Substitutions in a minibinder against a putative bacilliredoxin from Chitinophaga dinghuensis

The surface covered by the binder was made up of a stretch of β-strand, the loops near it and a helix at the C-terminal end of the target, a putative YphP/YqiW family bacilliredoxin. The binder, a 91-residue minibinder, met it with its first two helices and the loop between them. All structures and outcomes here were computed by a prediction model, and none was measured in an assay.

Target sequence, possibly one domain of the protein: MPYSPLLIKPFKDELTSIGVKELLTPEDVDKALDQPGTTLVVVNSVCGCAAGIARPAVRKLLDDESGHKPDRIVTVFAGQELEATARFRQHIADIPPSSPSFALFKDKELIYFIPKHRIESRDANAVASDLLSVFEEYA

Starting binder sequence: HPLTEEEAREKIRRLIRLFIYAFGGESESSSRKTRRIIRRLREIESGRLSRERSIIILRQLIRELERRPSEEVREILRLARELLRYYESQQ

At the start, binder I20 and Y21 in helix 1 lay against the target's strand and nearby loops. The binder's loop made backbone hydrogen bonds to target Y112, R118 and R122, and arginines along helix 2 paired with target E109 and E137. Each variant carried one substitution in the binder and was compared with the incumbent, the best design up to that point.

Per the model, R to L at position 35 moved binding upward. In helix 2, R35 had lain across target Y112 and V134, with a hydrogen bond to S133 and a salt bridge to E137. Leucine gave up those polar links, stayed against Y112, V134 and E137, and added Y138. This largely hydrophobic patch probably suited a compact nonpolar side chain better than a charged one, although contacts also shifted elsewhere, including a new salt bridge from binder E28 to target R122. The variant became the incumbent.

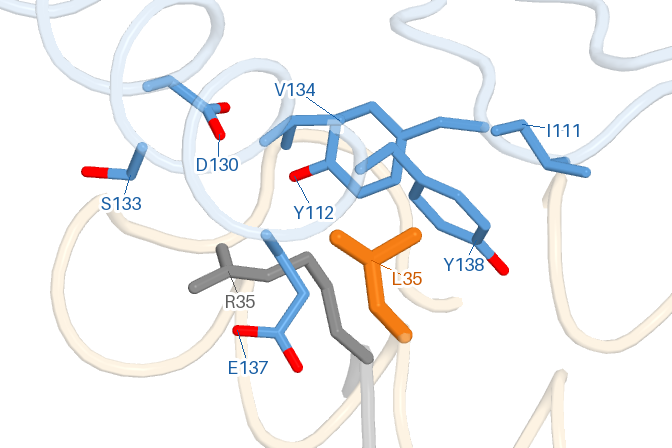
R to L at position 35 beside target Y112, V134, E137 and Y138, with the old side chain in gray, the new one in orange and target residues in blue. Here and below, any dashes link polar atoms that lie close in one sampled model; a bond that most other predictions lack is treated as absent in the text.

The variant with L to F at position 35 came out level in predicted affinity. The ring kept target V134, E137 and Y138 but exchanged Y112 for I111. The patch seemed to accept a larger hydrophobic group without rewarding it, and L35 stayed.

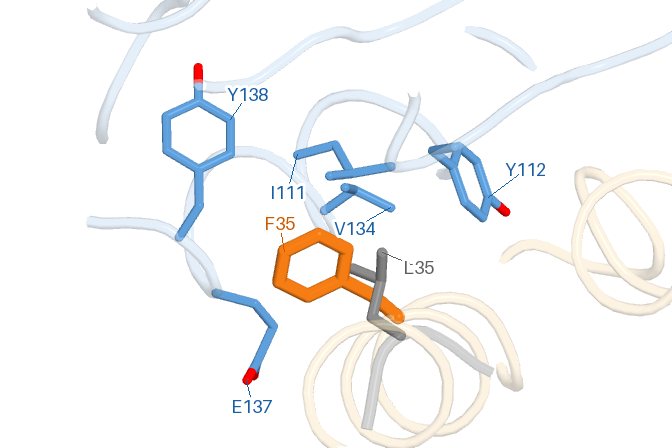
L to F at position 35, with target I111, Y112, V134, E137 and Y138.

With R to L at position 17, predicted binding persisted about unchanged. This helix 1 arginine had hydrogen-bonded to the backbone of target H91 and touched D94 and I95. Leucine touched D94 and L110 instead, so new nonpolar contact may have offset the lost bond. The substitution was not kept.

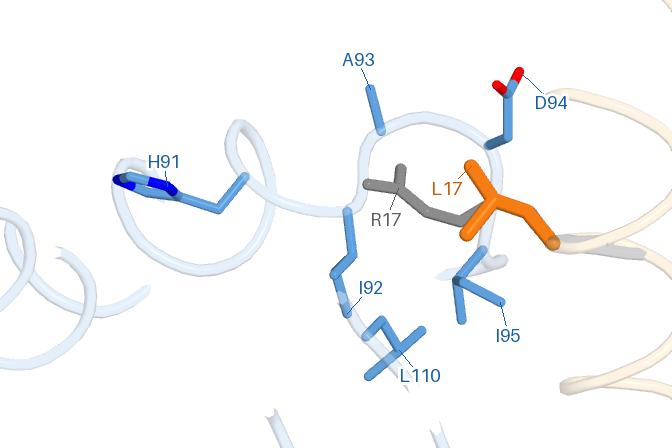
R to L at position 17, with target H91, D94, I95 and L110.

After G to I at position 24, the binder's modelled hold on the target was far weaker. G24, in the binder's loop, had made a backbone hydrogen bond to target R118. Isoleucine rested on Y112 and F113, but that bond disappeared, as did the one from binder G25 to target Y112. A branched side chain probably kept the loop from settling closely, and the incumbent stood.

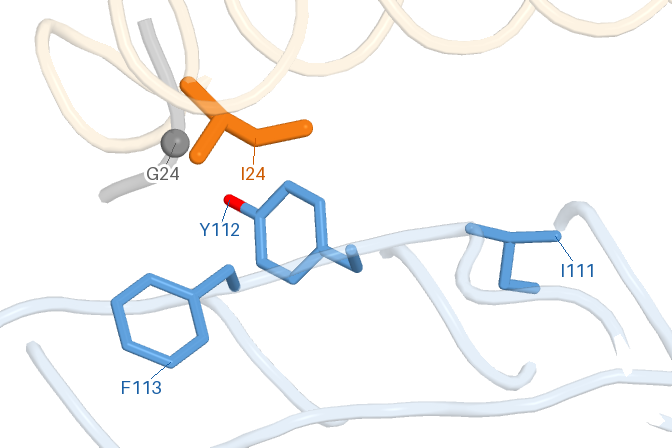
G to I at position 24, with target I111, Y112 and F113.

R to K at position 32 moved computed binding neither up nor down. Either residue reached from helix 2 to form a salt bridge with target E136, so the two positive groups appeared interchangeable. R32 was retained.

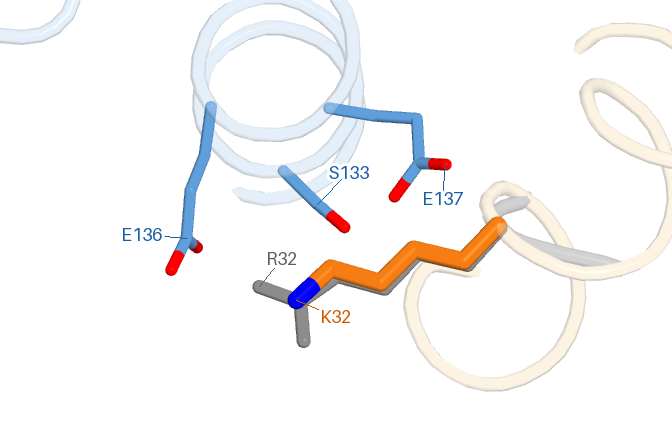
R to K at position 32, with target S133, E136 and E137.

Y to R at position 21 brought a large loss in predicted affinity and was discarded. The tyrosine in helix 1 had nestled among target I95, P96, F113 and P115, whereas arginine retained only P96. A broad ring can cover such a cluster of nonpolar side chains, which a flexible, charged residue evidently could not.

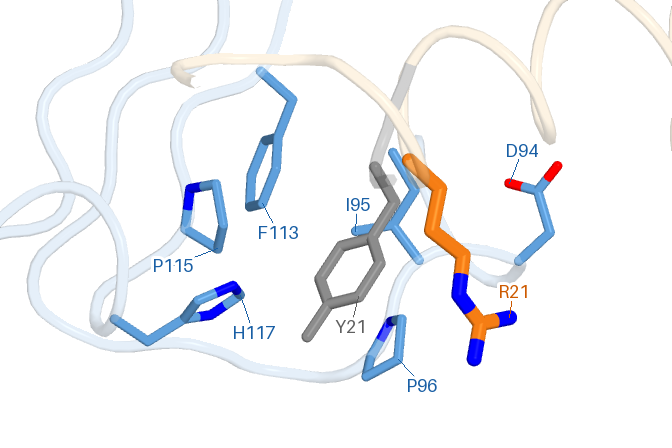
Y to R at position 21, with target I95, P96, F113 and P115.

For R to K at position 36, binding was expected to remain much as it was. R36 in helix 2 had formed a salt bridge with target E137, while lysine found no lasting partner. That bridge seemed dispensable, perhaps because binder R39 also paired with E137. The incumbent stayed.

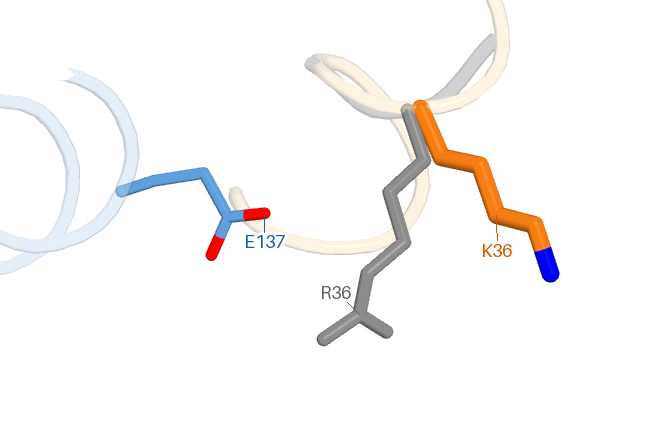
R to K at position 36, with target E137.

With S to R at position 31, the modelled hold was stronger. The serine in helix 2 had touched only target Y112. Arginine extended to the target's helix, forming a salt bridge with D130 and a hydrogen bond with S133. These links apparently outweighed both its nearness to the positive target R122 and the loss of the interactions of binder G24 with R118 and binder E28 with R122. This variant, carrying L35 and R31, became the incumbent.

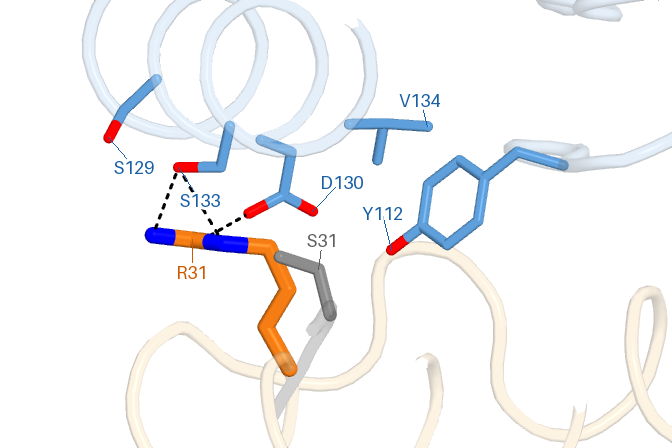
S to R at position 31, with target Y112, D130 and S133.

Per the model, I to V at position 38 left binding about where it had been. The isoleucine in helix 2 had only grazed target I111, Y112 and Y138, and valine grazed just I111. Trimming so marginal a contact seemed to cost little, and I38 remained.

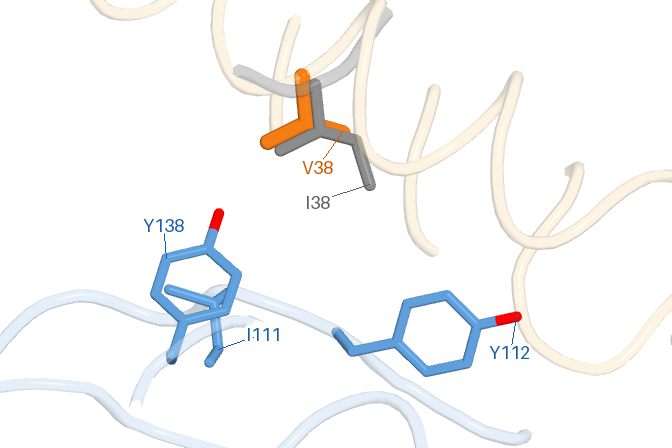
I to V at position 38, with target I111, Y112 and Y138.

L to H at position 18 gave parity in predicted affinity and was not adopted. Both side chains, in helix 1, merely brushed target D94. The salt bridge from binder R14 to D94 vanished without evident cost, suggesting that it was not essential.

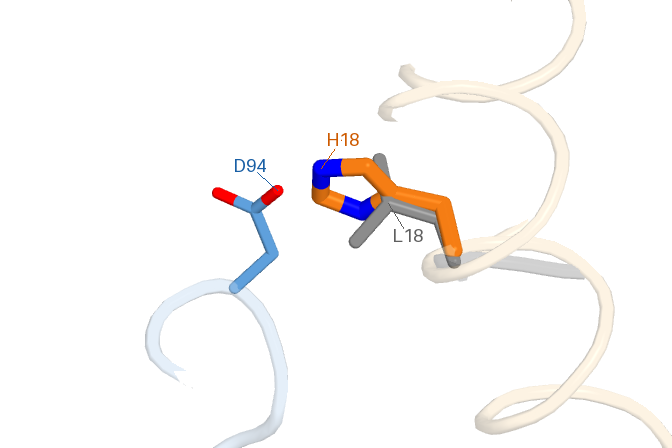
L to H at position 18, with target D94.

For R to V at position 42, predicted binding deteriorated. From helix 2, R42 had reached the target's strand, pairing with E109 and hydrogen-bonding to the backbone of L110. Valine, short and nonpolar, could do neither and made no consistent contact with the target. The position seemed to need reach and a polar tip, and R42 stayed.

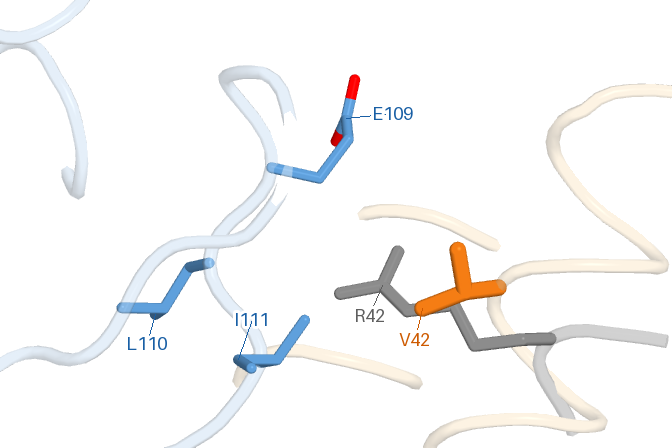
R to V at position 42, with target E109, L110 and I111.

In the variant with R to L at position 39, the computed hold was weaker. The salt bridge from this helix 2 arginine to target E137 gave way to a nonpolar contact with Y138. The same exchange had helped at position 35, one turn away, but here charge pairing was apparently worth more. R39 was kept.

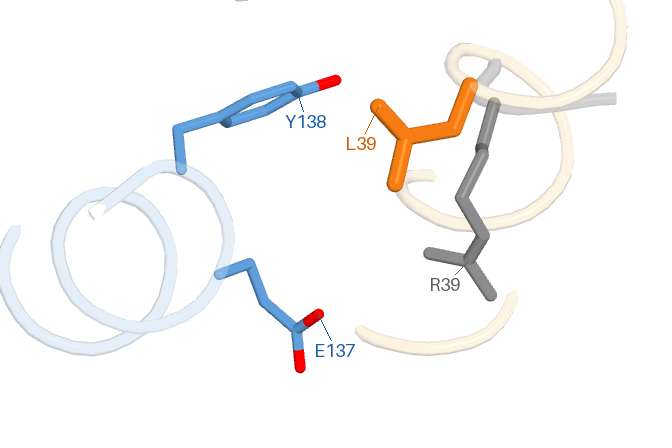
R to L at position 39, with target E137 and Y138.

G to W at position 24 moved modelled binding sharply downward. In this incumbent, the loop glycine sat in light contact with target residues Y112 to P115 and with R118. Tryptophan leaned on R118 and R122, while binder G25 lost its backbone hydrogen bonds to Y112 and R122. As with isoleucine, the added bulk probably displaced the loop, and G24 remained.

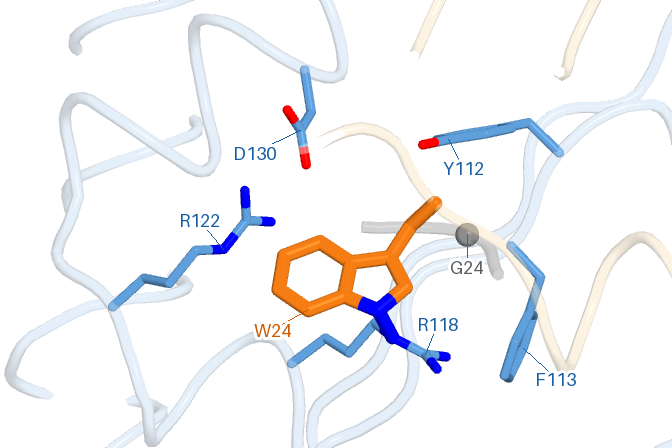
G to W at position 24, with target Y112, F113, R118 and R122.

E to D at position 26 produced a loss in predicted affinity and was dropped. Both acidic residues in the binder's loop touched target R118 and formed a salt bridge with it, so their own contacts did not explain the result. The shorter side chain may have shifted the loop, since binder G25 lost its bond to target R122 while G24 regained one to R118.

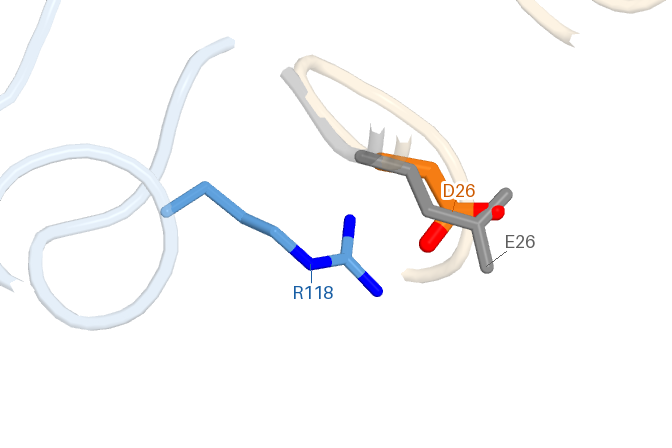
E to D at position 26, with target R118.

For L to H at position 35, binding was predicted to worsen. Histidine touched the same target residues as leucine, namely Y112, V134 and E137, so the difference probably lay in polarity. That fitted the earlier variants at this position, where leucine had outdone arginine and phenylalanine had matched leucine. L35 stayed.

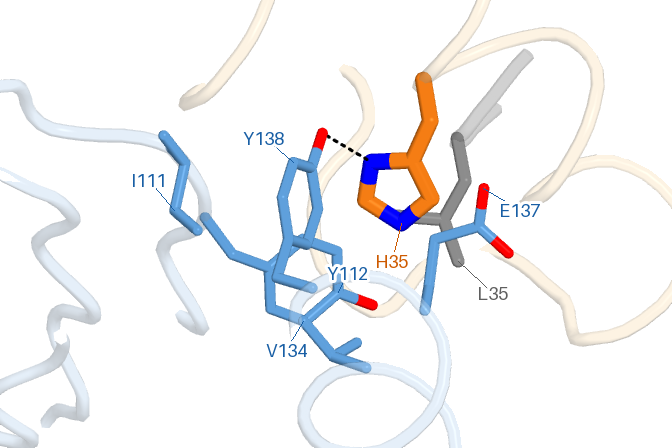
L to H at position 35, with target Y112, V134 and E137.

After L to A at position 79, the modelled hold was essentially unchanged. This position lay in helix 4, away from the interface, and neither residue engaged the target. The incumbent was retained.

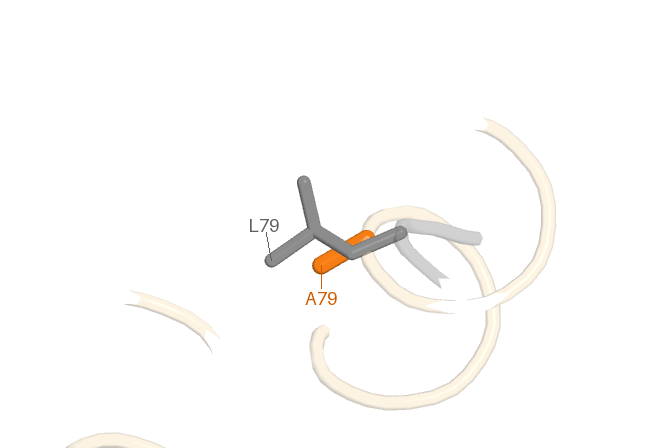
L to A at position 79, with no target residue near enough to be drawn.

Per the model, R to Q at position 17 raised binding. In place of arginine's hydrogen bond to the backbone of target H91, glutamine bonded to the backbone of D94 and fitted against I92, D94 and I95. Binder Y21 also picked up target H117. Since leucine had brought no gain here, the benefit probably came from pairing a shorter side chain with an amide able to bond to the target's loop. The variant became the incumbent.

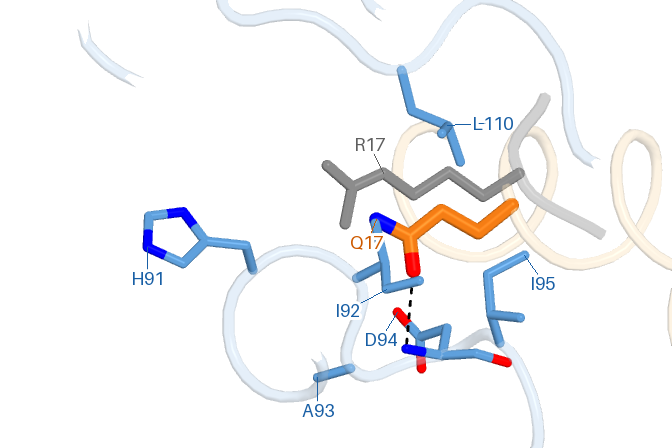
R to Q at position 17, with target H91, I92, D94 and I95.

R to K at position 32, tried on this newer incumbent, again gave parity in predicted affinity. This time neither residue kept in contact with the target. Binder G25 lost its bond to target R122 without apparent cost, which suggested that this bond alone did not explain the earlier losses. R32 stayed.

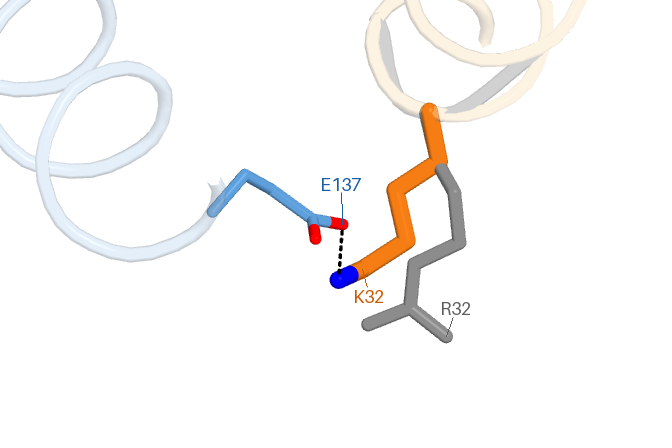
R to K at position 32, with target E137.

The best design overall combined R to L at position 35, S to R at position 31 and R to Q at position 17. Its predicted binding was far better than that of the starting design, and its interface was modelled with confidence.

Final binder sequence: HPLTEEEAREKIRRLIQLFIYAFGGESESSRRKTLRIIRRLREIESGRLSRERSIIILRQLIRELERRPSEEVREILRLARELLRYYESQQ

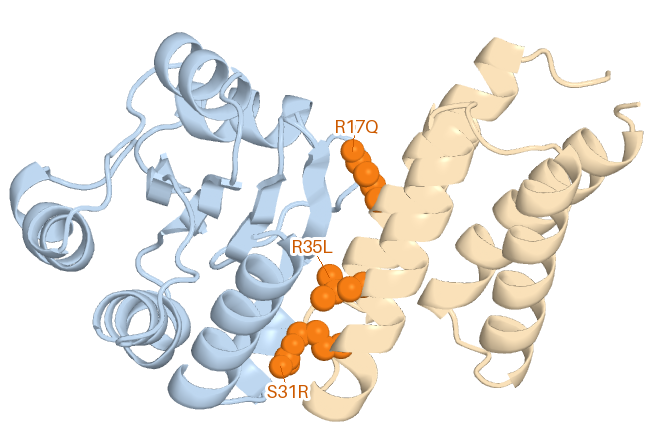
The final complex, with the target in pale blue, the binder in pale orange and the side chains that differ from the start as orange spheres.

The predictions favored two hydrophobic anchors on the binder: an aromatic ring at position 21 against target I95, P96, F113 and P115, and leucine or phenylalanine at position 35 against the patch around target V134. Around these, they favored polar side chains long enough to reach a specific partner: glutamine at 17 for the backbone of target D94, glutamate at 26 for R118, and arginines at 31 for D130 and S133, at 39 for E137 and at 42 for the strand at E109 and L110. Binder positions 18, 32, 36, 38 and 79 tolerated the substitutions tried. The changes to avoid, by these predictions, were bulk in place of the loop glycine at 24, arginine at 21, a charged or polar residue at 35, a shorter acid at 26, and nonpolar replacements for the arginines at 39 and 42.